Editing a nanobody against a Roseovarius cupin

The target is a cupin from Roseovarius sp. BRH_c41, possibly one domain of the protein.

Target sequence: MRPDREPDFKIGPPDDPYMLRWWLIPRNEAFNVYYHRILHDDDDRALHDHPWPSFSVMMTGAIREITPEGPRILLKGDCVYRGPDMVHRLELVRGEPAETLFITGPRIREWGFHCPKGWVHWQEFVGENIGEVGRGCGEMA

Starting nanobody, numbered sequentially along the chain: QVQLQESGGGLVQPGGSLRLSCAASGTISDEYPMGWYRQAPGKERELVASIEPFDTTKYAESVEGRFTISRDNVKNTLYLQMNSLKPEDTAMYYCRDYATLSWGQGTQVTVSS

All structures and all effects of edits described here are computed predictions, not measurements.

Trial 1. If we make F54N in the binder's CDR2, do we lose predicted affinity?

Result: Yes, predicted affinity falls. F54 rests against the target's E29, while the variant cannot be placed reliably. A small polar amide probably cannot replace the ring's broad surface. The starting design stays.

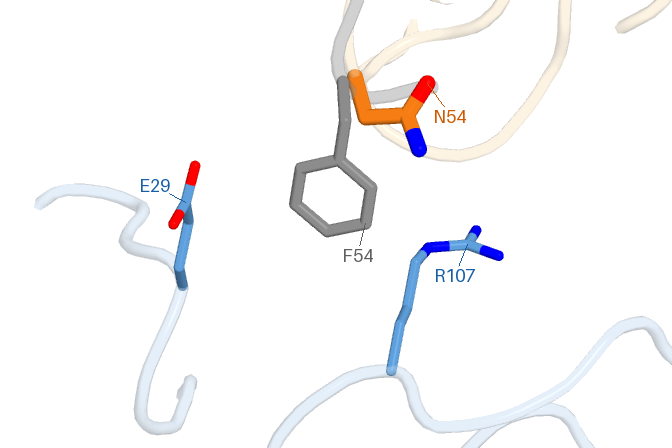
F54N laid onto the earlier pose near target E29 and R107, with the old side chain gray, the new one orange and target residues blue. Only one of the repeated predictions is pictured each time, with dashes for its possible hydrogen bonds; the text counts only contacts that most of the models share.

Trial 2. P33I in CDR1: good idea or bad idea for predicted binding?

Result: Bad idea; predicted binding drops. P33 lies against the target's W122, and the variant's position is uncertain. Isoleucine is also nonpolar, so proline's compact ring or backbone rigidity may be what matters. P33 stays.

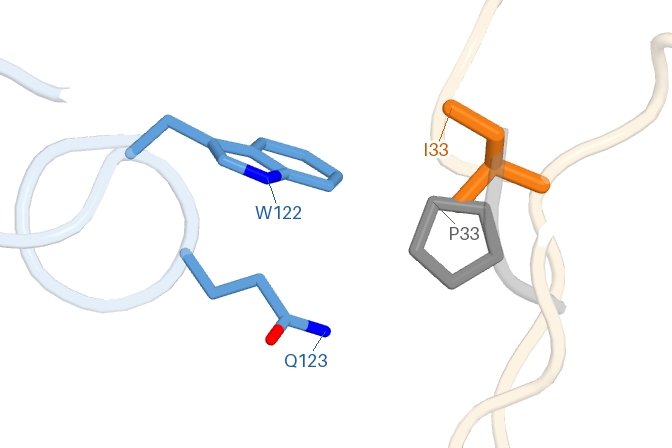
P33I near target W122 and Q123.

Trial 3. Is the predicted binding of the CDR3 variant S102V stronger or weaker?

Result: Neither; about equal. S102 only grazes the target's P14 and I130, so it may have little to lose, though the valine's contacts are uncertain. The edit is not kept.

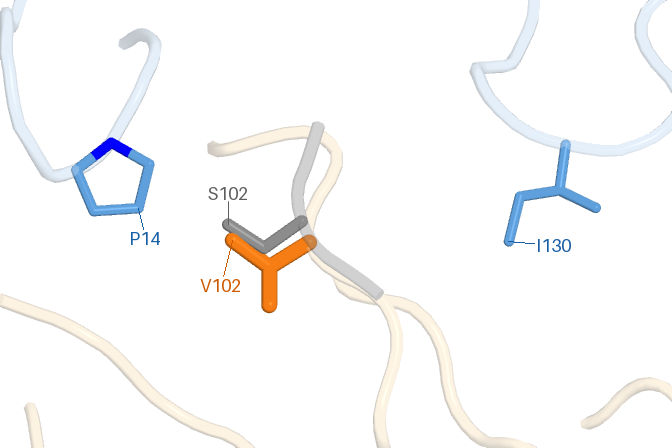
S102V near target P14 and I130.

Trial 4. If we make P53L in CDR2, do we lose predicted affinity?

Result: Yes, predicted affinity falls. P53 leans on the target's R107, and no dependable arrangement emerges with leucine. Removing proline may loosen the loop that presents the binder's F54. P53 stays.

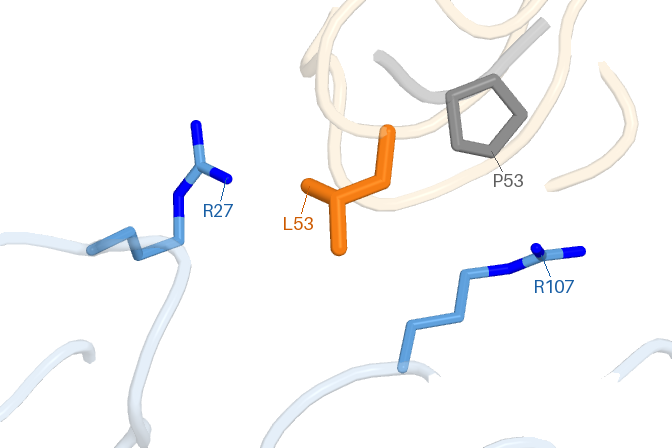
P53L near target R27 and R107.

Trial 5. P33R in CDR1: good idea or bad idea for predicted binding?

Result: Bad idea; predicted binding drops. Arginine can stack on tryptophan, but no trustworthy fit replaces proline's contact with the target's W122. Both a nonpolar and a charged substitute fare worse, which suggests that proline's shape matters. It remains.

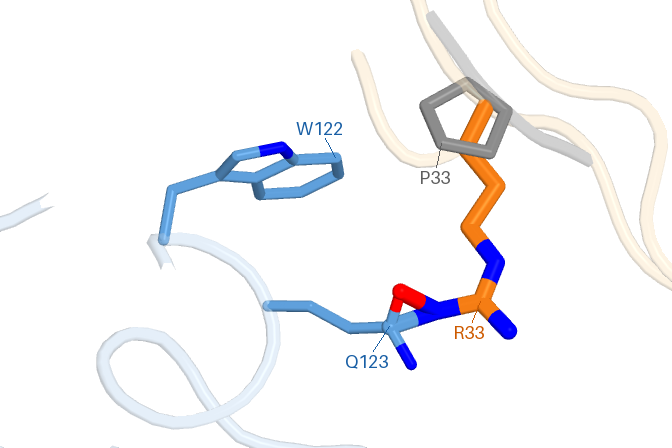
P33R near target W122 and Q123.

Trial 6. Is the predicted binding of the CDR2 variant F54W stronger or weaker?

Result: Stronger, as modelled. Phenylalanine rests on the target's E29, whereas tryptophan covers both N28 and E29. The larger ring system probably buries more of this polar loop, whose backbone and side-chain carbons offer a surface to lie on. F54W joins the best design so far.

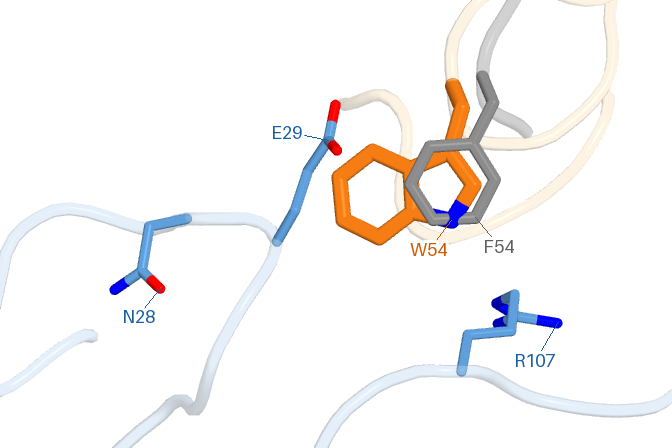
F54W near target N28, E29 and R107.

Trial 7. If we make W54K, do we lose predicted affinity?

Result: Yes, predicted affinity falls sharply. Tryptophan's cover of the target's N28 and E29 gives way to an uncertain arrangement. Lysine could in principle pair with E29, but a flat aromatic face appears more useful here than an opposite charge. W54 stays.

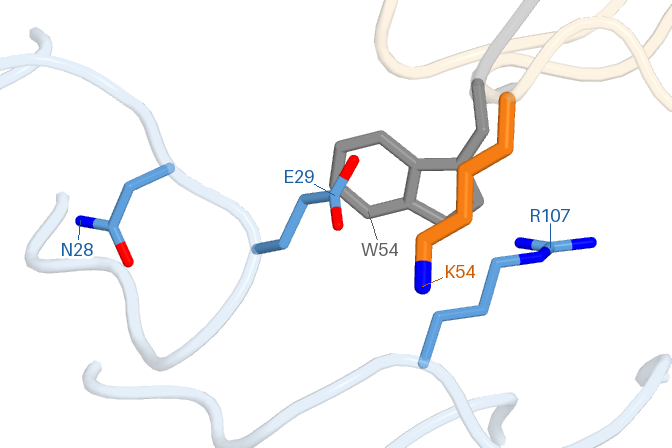
W54K near target N28, E29 and R107.

Trial 8. A99Y in CDR3: good idea or bad idea for predicted binding?

Result: Bad idea; predicted binding drops steeply. A99 nestles against the target's F9, and its backbone hydrogen-bonds to that of G12. The variant has no reliable placement. With the backbones so close, tyrosine probably lacks room. A99 stays.

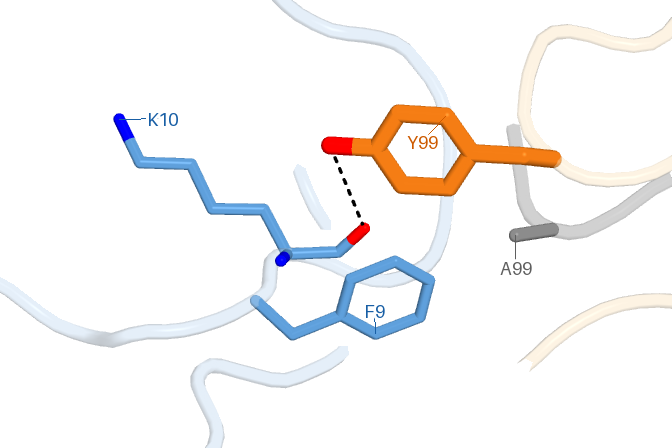
A99Y near target F9 and K10.

Trial 9. Is the predicted binding of the CDR2 variant E52L stronger or weaker?

Result: Stronger, as modelled. Glutamate just brushes the target's Q123 and leucine just brushes R107, so the main changes lie elsewhere. The binder's L47 now rests on Q123, its S50 hydrogen-bonds to Q123, and its R96 hydrogen-bonds to the backbone of target V126.

In exchange, binder E31 loses its hydrogen bond to target Y34, binder Y32 leaves W122, and binder P53 leaves R107. Removing a charge from the edge of the interface may let the nanobody settle closer to the helix carrying Q123. E52L is carried forward.

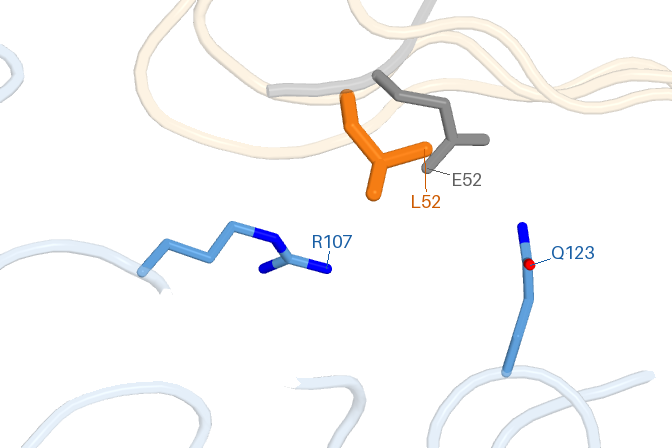
E52L near target R107 and Q123.

Trial 10. If we make D30F in CDR1, do we lose predicted affinity?

Result: Yes, predicted affinity falls a long way. D30 forms a salt bridge with the target's R27, and the variant's placement is doubtful. A neutral ring cannot supply that charge pairing, which likely explains the loss. D30 stays.

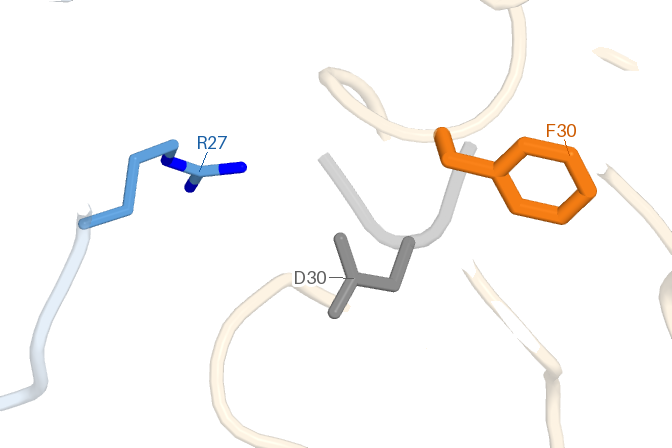
D30F near target R27.

Trial 11. S29G in CDR1: good idea or bad idea for predicted binding?

Result: Good idea; predicted affinity rises. S29 touches the target's F9, while glycine makes no lasting contact, and the binder's framework residue Y37 gains one with target E128. These contacts do not clearly explain the gain, though glycine may let the loop relax. S29G enters the best design so far.

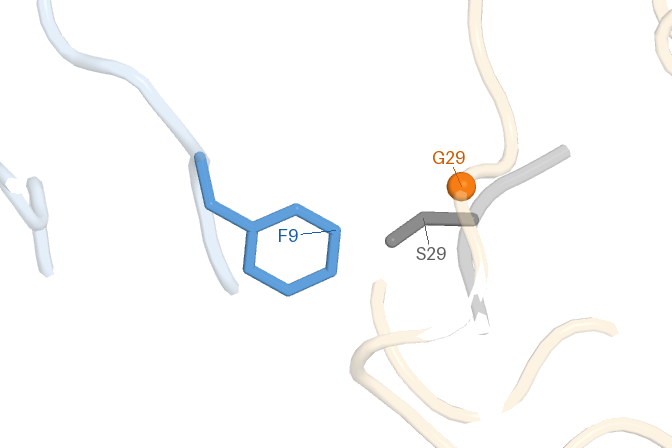
S29G near target F9.

Trial 12. Is the predicted binding of the CDR1 variant E31W stronger or weaker?

Result: Much weaker, as modelled. E31 forms salt bridges with the target's R21 and R27, hydrogen-bonds to W23, and lies against F9, W23 and R27. The variant cannot be positioned with confidence. Tryptophan removes the charge and adds bulk, and either could disrupt this network. E31 stays.

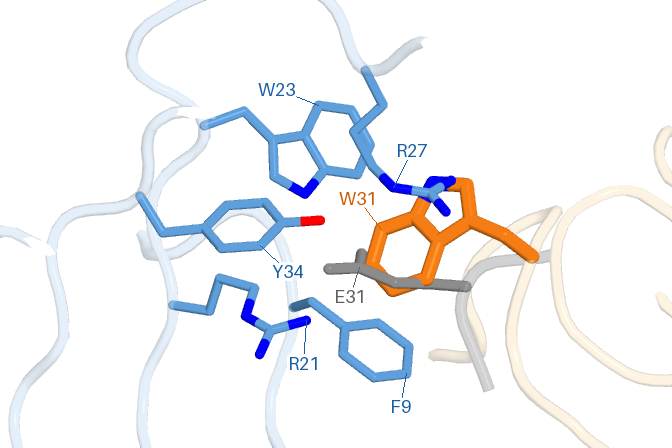
E31W laid onto the earlier pose near target F9, R21, W23, R27 and Y34.

Trial 13. If we make S50A in CDR2, do we lose predicted affinity?

Result: Yes, predicted affinity falls sharply. S50 has the hydrogen bond to target Q123 that appeared with E52L, and the alanine variant's fit is uncertain. Alanine differs only in lacking the hydroxyl, so that bond probably matters a great deal. S50 stays.

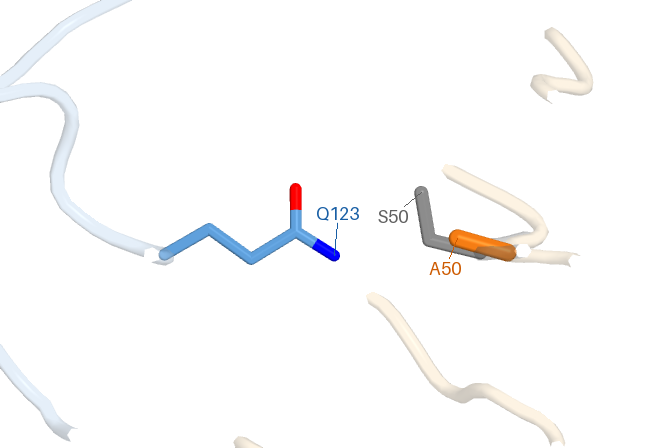
S50A near target Q123.

Trial 14. L101V in CDR3: good idea or bad idea for predicted binding?

Result: Neither, really; predicted binding holds steady. Leucine skims the target's P13, while valine rests on G12. Trading one small contact for another seems to change little, and the edit is not kept.

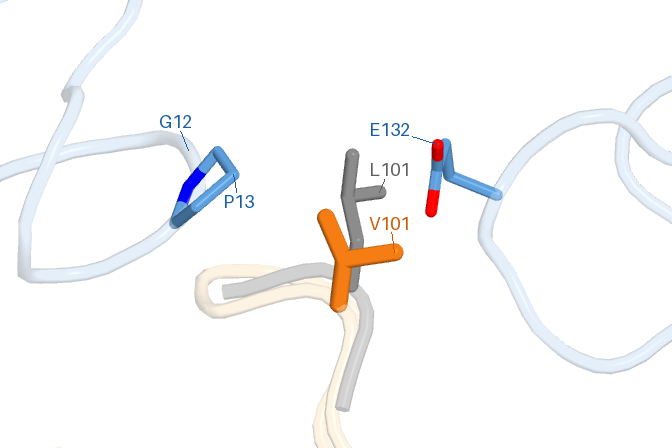
L101V near target G12, P13 and E132.

Trial 15. Is the predicted binding of the CDR2 variant W54Q stronger or weaker?

Result: Far weaker, as modelled. In the best design so far, W54 spans the target's R27, N28 and E29, whereas glutamine yields no dependable fit. Together with asparagine and lysine, it suggests that a flexible polar side chain cannot stand in for an aromatic one here. W54 stays.

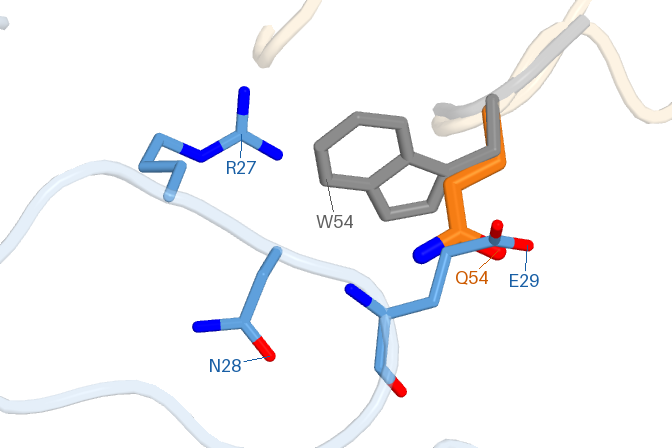
W54Q laid onto the earlier pose near target R27, N28 and E29.

Trial 16. If we make L101Y in CDR3, do we lose predicted affinity?

Result: No, we gain predicted affinity. Leucine hardly reaches the target's P13, but tyrosine lies across both G12 and P13. Glycine leaves the backbone exposed and proline pairs well with aromatic rings, so a flat side chain plausibly covers more than leucine or valine can. L101Y is carried forward.

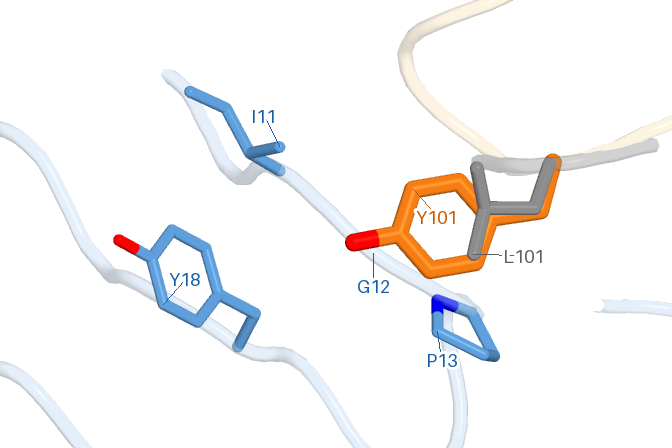
L101Y near target I11, G12, P13 and Y18.

Trial 17. Y32A in CDR1: good idea or bad idea for predicted binding?

Result: Neither, really; predicted binding is about the same. Y32 touches the target's F9 and I11, and alanine keeps only F9. The binder's Y101 picks up I11, which may offset the loss. The edit is not kept.

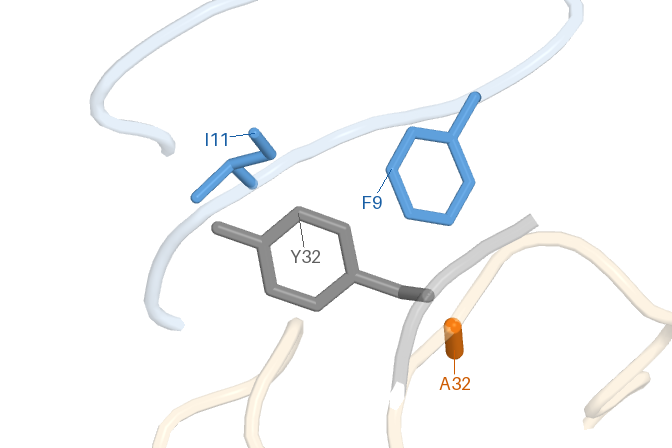
Y32A near target F9 and I11.

The best design overall carries S29G, E52L, F54W and L101Y. Its predicted binding is far stronger than the starting design's, and its interface is modelled with confidence.

Final sequence: QVQLQESGGGLVQPGGSLRLSCAASGTIGDEYPMGWYRQAPGKERELVASILPWDTTKYAESVEGRFTISRDNVKNTLYLQMNSLKPEDTAMYYCRDYATYSWGQGTQVTVSS

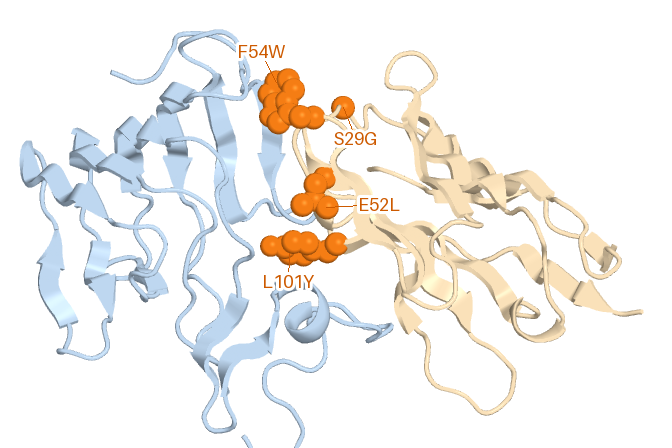
The final complex, with the target pale blue, the binder pale orange and the side chains that differ from the start as orange spheres.

For this target, the predictions favor acidic side chains at binder positions 30 and 31, facing target R27 and, for E31, also R21 and W23. They favor a large aromatic at 54 over the target's R27 to E29 loop, and tyrosine at 101 over G12 and P13. Position 99 does best small, beside target F9, and position 50 with a hydroxyl for target Q123. Proline is preferred at 33, against target W122, and at 53. Glycine at 29 and leucine at 52 seem to help indirectly, while 32 and 102 tolerate the one substitution tried at each.

The final model also includes binder contacts that no edit tests: K58 with target E110, H121 and Q123; R96 and Y98 around V126; E44 with R135; and Y37, R45 and W103 around E128.

The predictions argue against replacing the two acids with aromatics, crowding position 99, removing the hydroxyl at 50, giving up either proline, or putting a flexible polar side chain at 54.